User: Which surface of NirD, the small subunit of nitrite reductase from Actinomycetes, does this minibinder cover?

Target: MTVELQVAEGWLTVCELSALVPGRGVAALLPDGSQAAVFVDRKGRAYAIGNQDPFTGAHVLSRGLVGSAAGRAFVASPLLKQRFDLESGRCLDDDEVAVRTFPVRTAATSA

Starting binder: MSKEKLIKLIALLNKKLAKEIFGVDTDDPELLKRMAEAEVDYKLENGKFNSEKSVIDFFIELSGGDKEAGKEHYKELLEIVNQ

Reply: It covers a hydrophobic patch of strands and loops, including target Leu65, Phe74, Ala76, Pro78 and Leu79, bordered by target Arg24, Arg63, Lys81 and Arg83. All structures and binding effects here are computed and await experimental testing. Substitutions are always in the binder, and each mutant is compared with the template, the best design so far.

User: Binder Leu62, in helix 3, has no steady target contact. Is leucine 62 to asparagine favourable or unfavourable for binding?

Reply: Favourable, by prediction, so this mutant becomes the template. Asn62 makes no steady contact either, and binder Phe22 loses target Leu65, so the contacts leave the gain unexplained.

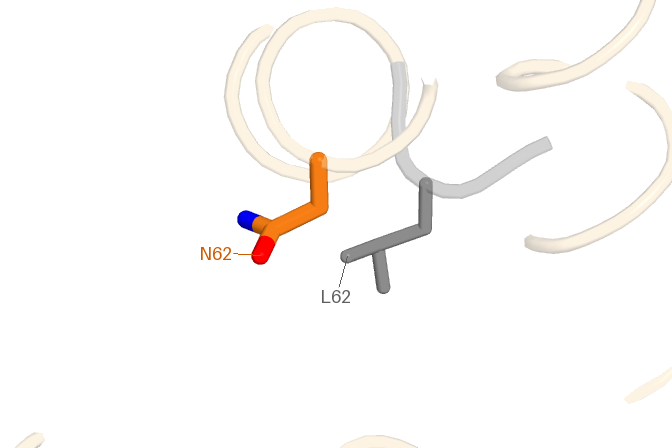
Leucine 62 to asparagine, old side chain gray and new orange, with no target residue (blue in close-ups) near enough to draw. Only one of the repeated predictions is pictured each time, with dashes for its possible hydrogen bonds; the discussion ignores those that don't recur across predictions.

User: Binder Arg34, in helix 2, lies against target Arg24 and Arg63 and hydrogen-bonds to the backbone of target Gly25 and Ser62. Does arginine 34 to tryptophan make the association less stable?

Reply: Yes, much less stable in the model. Trp34 touches target Arg63 and forms a backbone hydrogen bond there, but the original bonds disappear. They probably outweigh arginine's cost of sitting near another positive charge.

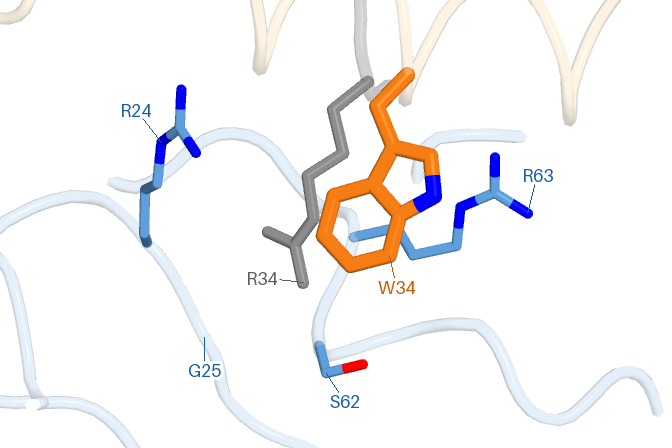
Arginine 34 to tryptophan, with target Arg24, Gly25, Ser62 and Arg63.

User: Binder Asn14, in helix 1, grazes target Lys81. Does asparagine 14 to aspartate improve binding?

Reply: No, predicted binding worsens. Asp14 forms a salt bridge with target Lys81, but binder Leu31 and Arg34 lose their contact with target Arg24, which may offset it.

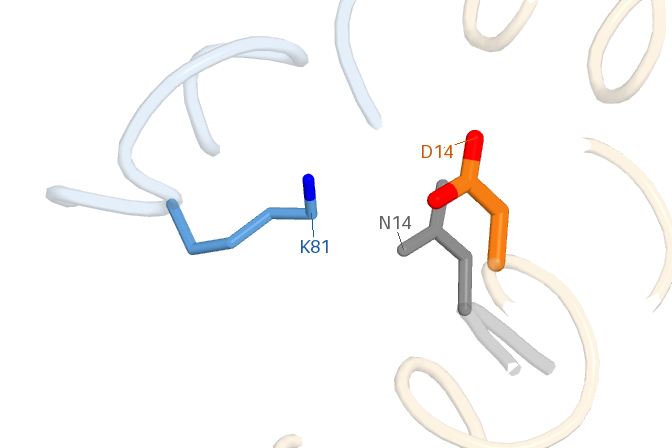
Asparagine 14 to aspartate, with target Lys81.

User: Binder Ala18, in helix 1, just reaches target Leu65. Is the alanine 18 to glutamine mutant a poorer binder than the template?

Reply: Yes, it is predicted to be far poorer. It cannot be placed reliably on the target, perhaps because a longer, polar side chain fits badly beside that leucine.

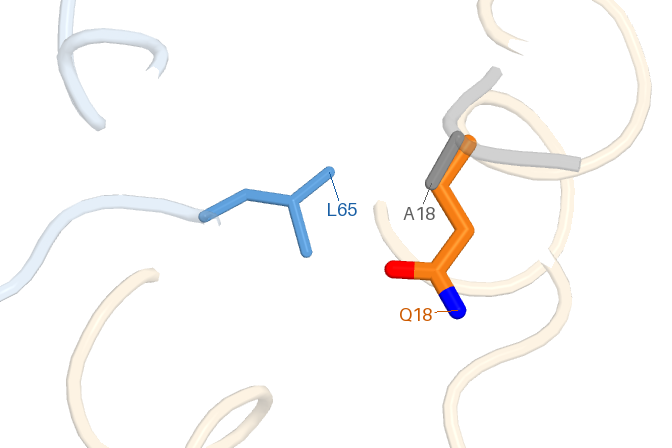
Alanine 18 to glutamine, with target Leu65.

User: Take phenylalanine 22 to proline, methionine 35 to valine, glutamate 39 to phenylalanine and glycine 65 to aspartate. Phe22 touches target Phe74, Ala76, Lys81 and Arg83; Met35 touches target Leu65, Pro78 and Lys81; Glu39 pairs with that lysine; binder Gly65 has no steady partner. Is the set favourable or unfavourable?

Reply: Unfavourable, as modelled. Pro22 keeps only target Arg83, although binder Ile21 takes over some contacts. Val35 loses target Lys81, and Phe39 trades the salt bridge for target Leu79. Reduced packing may matter, but no single substitution can be blamed.

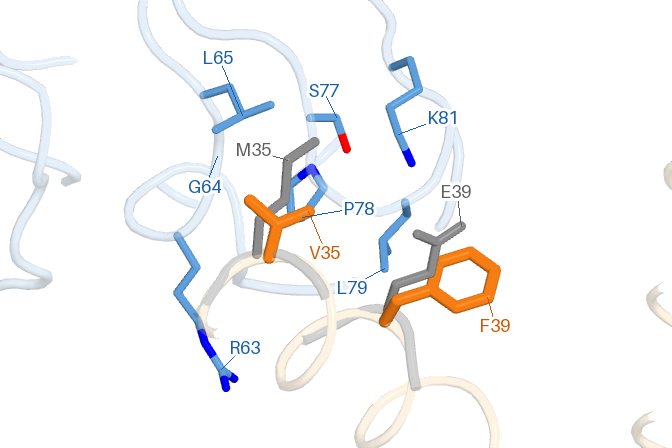
Methionine 35 to valine and glutamate 39 to phenylalanine, with target Leu65, Pro78, Leu79 and Lys81.

User: Binder Gly23 has no steady partner, Val24 touches target Val66, Leu31 target Arg24, and Ala38 target Arg63 and Pro78. Do glycine 23 to aspartate, valine 24 to leucine, leucine 31 to phenylalanine and alanine 38 to valine together destabilize the association?

Reply: Yes, the predicted loss is large, and the binding geometry is uncertain. Every side chain grows, so crowding is plausible.

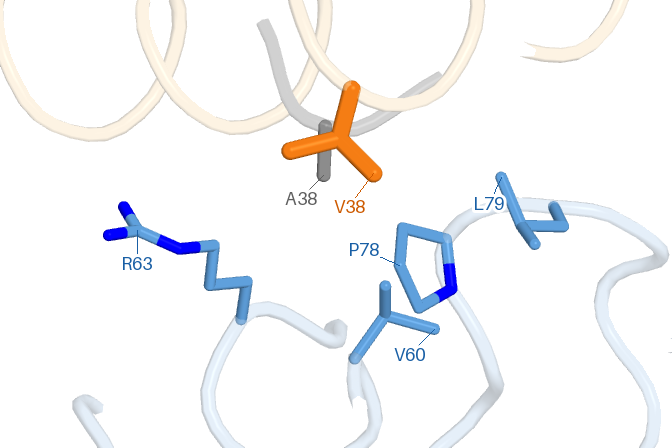
Alanine 38 to valine, with target Val60, Arg63, Pro78 and Leu79.

User: Binder Lys43, in helix 2, makes no lasting target contact. Does lysine 43 to methionine improve binding?

Reply: No, computed binding is worse. Met43 also lacks a partner, while binder Arg34 loses its hydrogen bond to target Gly25, suggesting an indirect effect.

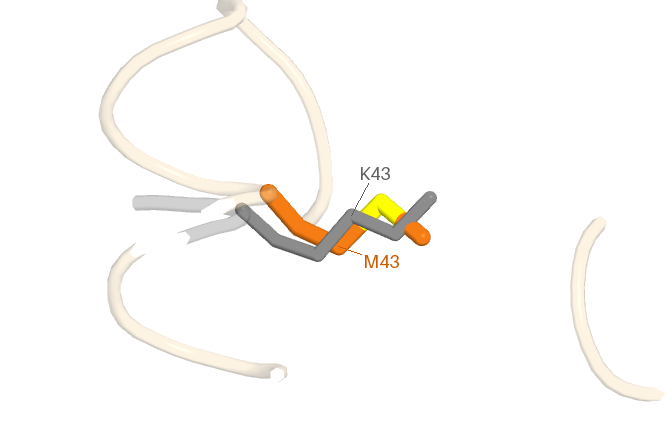
Lysine 43 to methionine, with no target residue near enough to draw.

User: Consider phenylalanine 22 to tyrosine, aspartate 25 to alanine, methionine 35 to isoleucine and tyrosine 42 to lysine. Phe22 and Met35 cover the hydrophobic patch, Asp25 has no steady contact, and Tyr42 rests on target Thr56, Ala58 and Leu79. Is this a poorer binder?

Reply: Yes, far poorer by prediction, with no dependable placement. Several packing residues change together, so their effects cannot be separated.

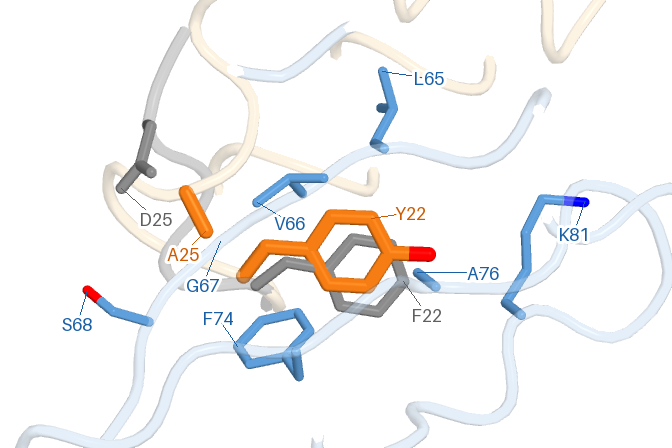
Phenylalanine 22 to tyrosine and aspartate 25 to alanine, overlaid on the template's pose, with target Leu65, Phe74, Ala76 and Lys81.

User: Binder Val24, in the loop after helix 1, touches target Val66. Is valine 24 to isoleucine favourable or unfavourable?

Reply: Unfavourable in the prediction. Ile24 reaches target Leu65, Gly67 and Phe74, but binder Leu31 and Arg34 leave target Arg24. The local packing may come at the expense of the fit elsewhere.

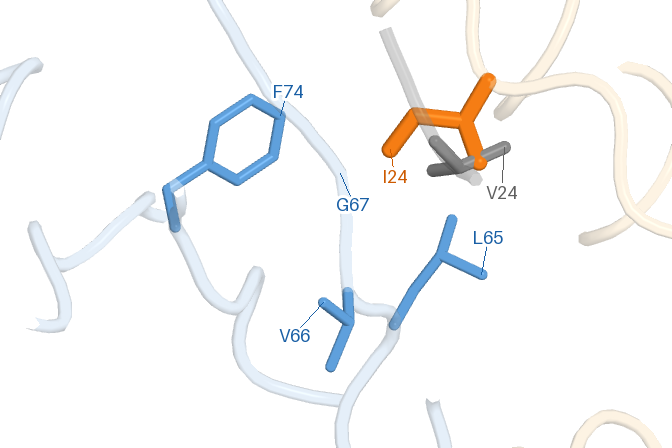
Valine 24 to isoleucine, with target Leu65, Val66, Gly67 and Phe74.

User: Binder Leu32 brushes target Leu65, and binder Val24, Met35 and Glu39 sit as before. Do valine 24 to phenylalanine, leucine 32 to proline, methionine 35 to valine and glutamate 39 to aspartate make the association less stable?

Reply: Yes, it is expected to be much less stable, and no clear binding mode emerges. Proline could disrupt helix 2, though its effect is not isolated.

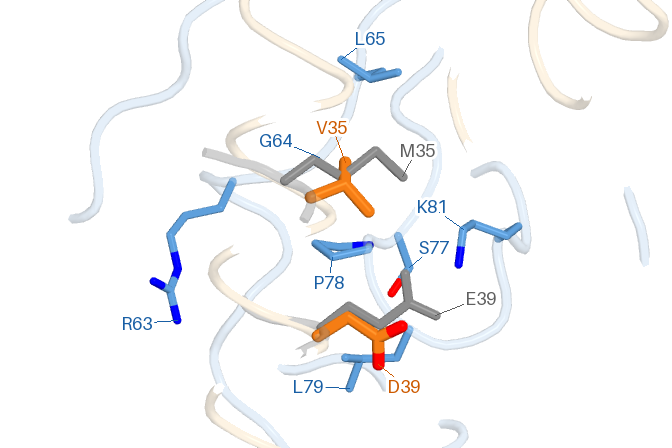
Methionine 35 to valine and glutamate 39 to aspartate, overlaid on the template's pose, with target Leu65, Pro78 and Lys81.

User: Binder Glu39, in helix 2, forms a salt bridge with target Lys81. Does glutamate 39 to tyrosine improve binding?

Reply: No, predicted binding is much worse. Tyr39 meets target Leu79 instead, and its ring may be too bulky for this spot.

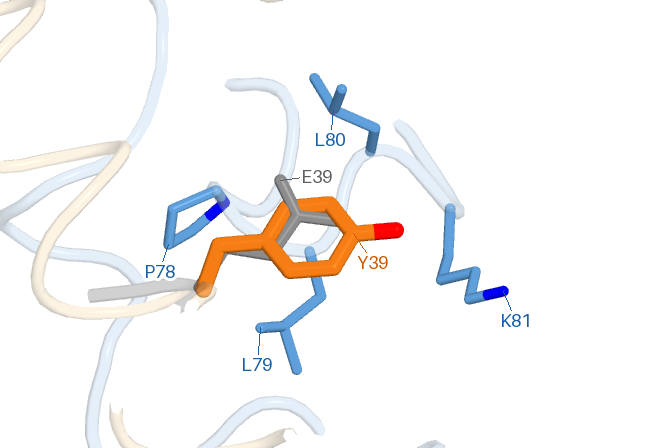
Glutamate 39 to tyrosine, with target Pro78, Leu79, Leu80 and Lys81.

User: Starting from that same salt bridge, is the glutamate 39 to alanine mutant a poorer binder?

Reply: No, it is predicted to be far better and becomes the template. Ala39 only skims target Pro78 and Leu79, while binder Asn14 and Leu17 engage target Lys81, and binder Val24 gains target Leu65. A small side chain probably lets the helices settle more snugly.

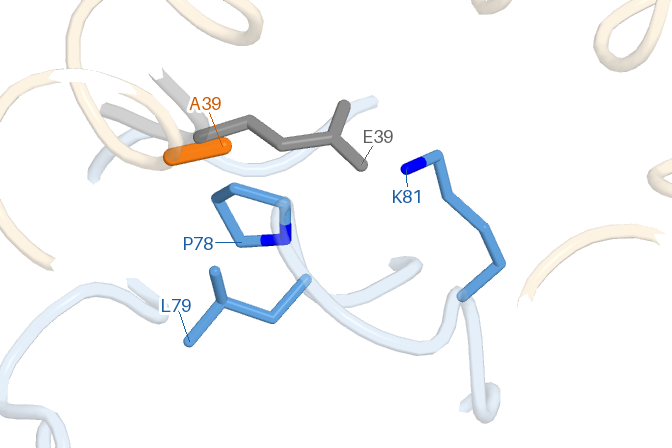
Glutamate 39 to alanine, with target Pro78, Leu79 and Lys81.

User: Binder Asn14 now hydrogen-bonds to target Lys81, Ile21 grazes target Arg83, Arg34 keeps its bonds to the target backbone, and Gly47 has no steady partner. Are asparagine 14 to leucine, isoleucine 21 to proline, arginine 34 to leucine and glycine 47 to serine together favourable or unfavourable?

Reply: Strongly unfavourable, as computed, with no trustworthy bound structure. Leucine cannot supply those side-chain hydrogen bonds, and proline may distort helix 1; either could contribute.

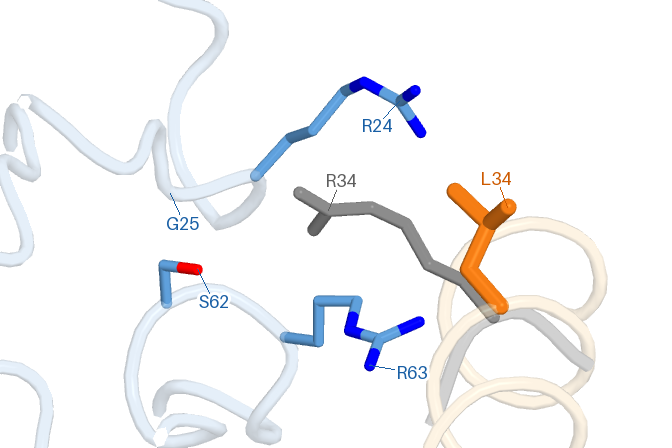
Arginine 34 to leucine, overlaid on the template's pose, with target Arg24, Gly25, Ser62 and Arg63.

User: Binder Leu17 touches target Lys81, binder Phe22 and Arg34 sit as before, and Ala69, in helix 4, has no steady contact. Do leucine 17 to valine, phenylalanine 22 to leucine, arginine 34 to phenylalanine and alanine 69 to lysine destabilize the association?

Reply: Yes, modelled stability falls. Val17 retains target Lys81, but Leu22 keeps only target Arg83, and Phe34 loses the bonds to target Gly25 and Ser62. Both losses are plausible causes.

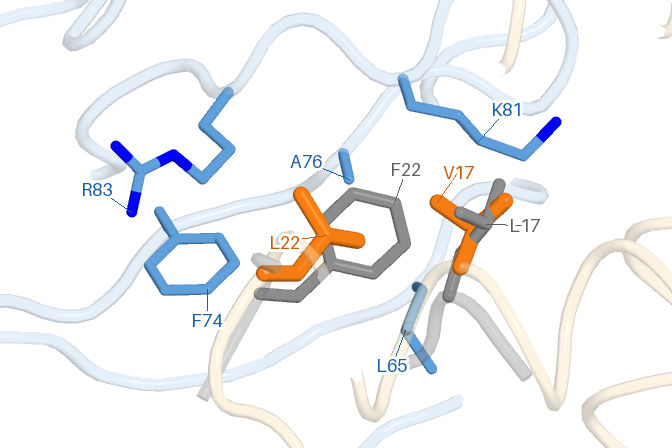
Phenylalanine 22 to leucine and leucine 17 to valine, with target Phe74, Ala76, Lys81 and Arg83.

User: Binder Arg34 still bonds to target Gly25 and Ser62. Does arginine 34 to tryptophan improve binding on this template?

Reply: No, it is predicted to be worse here too. Trp34 lies against target Arg24, Ser62 and Arg63, with a backbone hydrogen bond to the last, but this apparently cannot replace arginine's bonds.

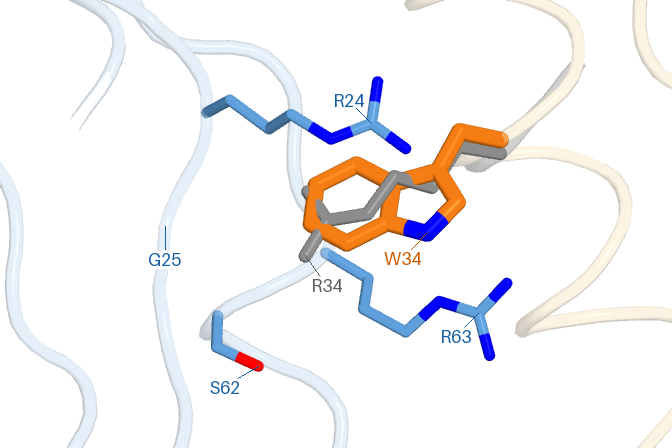
Arginine 34 to tryptophan, with target Arg24, Gly25, Ser62 and Arg63.

User: Binder Asn14 and Leu17 engage target Lys81, Val24 touches target Leu65, Val66, Gly67 and Phe74, and Thr26 touches target Leu65. Is the mutant with asparagine 14 to aspartate, leucine 17 to valine, valine 24 to isoleucine and threonine 26 to methionine a poorer binder?

Reply: No, it is a better predicted binder and becomes the template. Asp14 forms a salt bridge with target Lys81, Val17 touches that lysine, and Ile24 and Met26 rest on target Leu65. Asp14 and Ile24 each hurt alone on an earlier template, so context seems to matter, and no one substitution earns the credit.

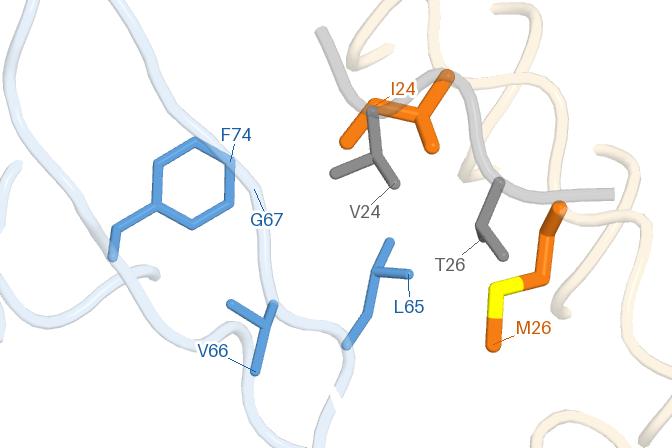
Valine 24 to isoleucine and threonine 26 to methionine, with target Leu65, Val66, Gly67 and Phe74.

User: Binder Met26 reaches target Leu65 from the loop. Is methionine 26 to isoleucine favourable or unfavourable?

Reply: Very unfavourable, by prediction. Ile26 still touches that leucine, but binder Leu31 and Arg34 lose target Arg24. Branching near the backbone may shift how the binder sits.

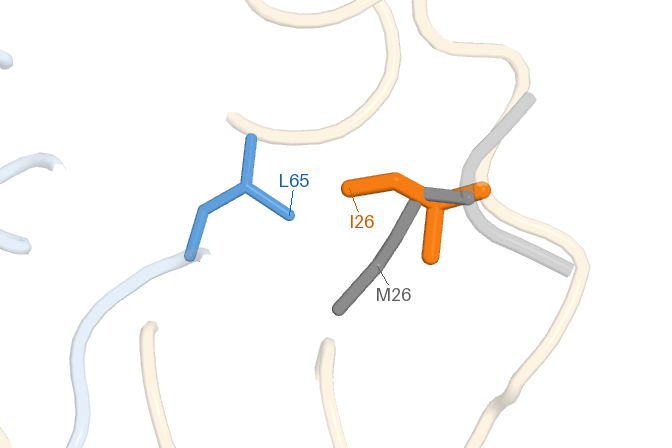
Methionine 26 to isoleucine, with target Leu65.

User: Binder Leu31 touches target Arg24, Lys43 grazes target Leu79, Glu61 meets target Leu80, and Asn62 now hydrogen-bonds to target Lys81 and the backbone of target Leu79. Do leucine 31 to phenylalanine, lysine 43 to threonine, glutamate 61 to arginine and asparagine 62 to arginine make the association less stable?

Reply: Yes, far less stable in the model, with no reliable placement. Added positive charge near target Lys81 and the loss of asparagine's bonds are possible reasons.

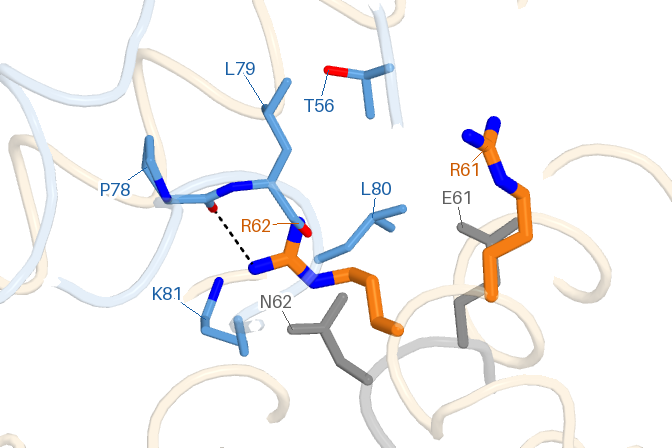
Asparagine 62 to arginine and glutamate 61 to arginine, with target Leu79, Leu80 and Lys81.

User: Binder Ala39 sits against target Pro78. Does alanine 39 to glutamine improve binding?

Reply: No, predicted binding is much worse. Gln39 hydrogen-bonds to the backbone of target Leu79, but binder Asp14 and Leu31 lose packing. Size again seems to be the problem.

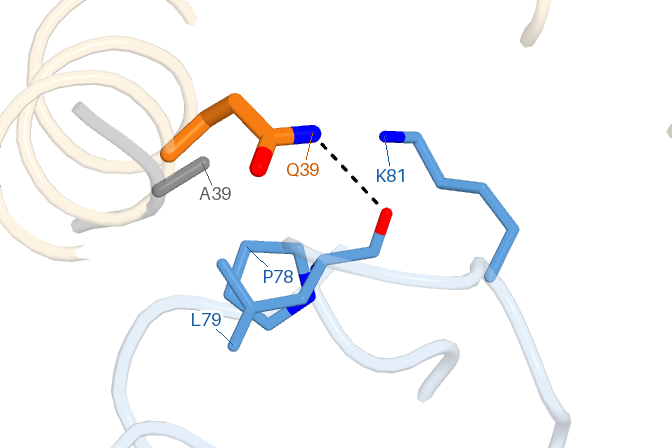
Alanine 39 to glutamine, with target Pro78, Leu79 and Lys81.

User: Which design is best overall, and what does this target want?

Reply: The template carrying Asp14, Val17, Ile24, Met26, Ala39 and Asn62 is predicted to bind far better than the start, with a confidently modelled interface.

Final binder: MSKEKLIKLIALLDKKVAKEIFGIDMDDPELLKRMAEAAVDYKLENGKFNSEKSVIDFFIENSGGDKEAGKEHYKELLEIVNQ

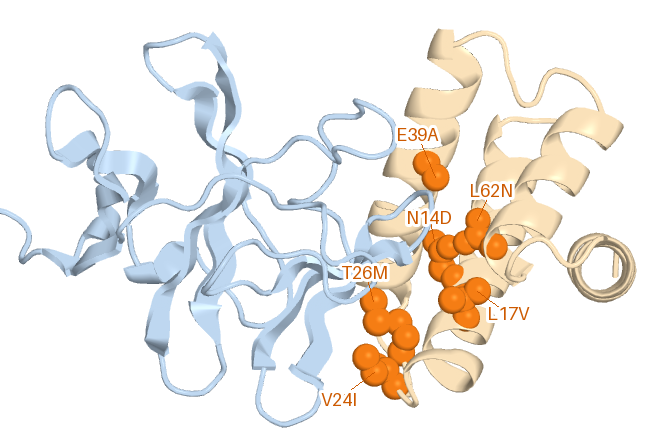
The final complex, target pale blue and binder pale orange, with side chains that differ from the start as orange spheres.

The predictions favour hydrophobic cover for target Leu65, supplied by binder Ala18, Phe22, Ile24, Met26 and Met35, while binder Tyr42 and Phe58 cover target Leu79. Binder positions 18 and 39 do best with alanine, and position 26 prefers flexible methionine to isoleucine.

At the polar edges, they favour binder Arg34 bonding to the backbone of target Gly25 and Ser62, and binder Asp14, Val17 and Asn62 around target Lys81, although Asp14 and Val17 appear in a gain only as part of a combination.

They disfavour larger side chains at binder positions 18 and 39 and aromatic replacements for Arg34. Prolines in the contacting helices also look risky, though that evidence comes only from combined substitutions. A new salt bridge or hydrogen bond is no assurance of stronger predicted binding when the surrounding fit is disturbed.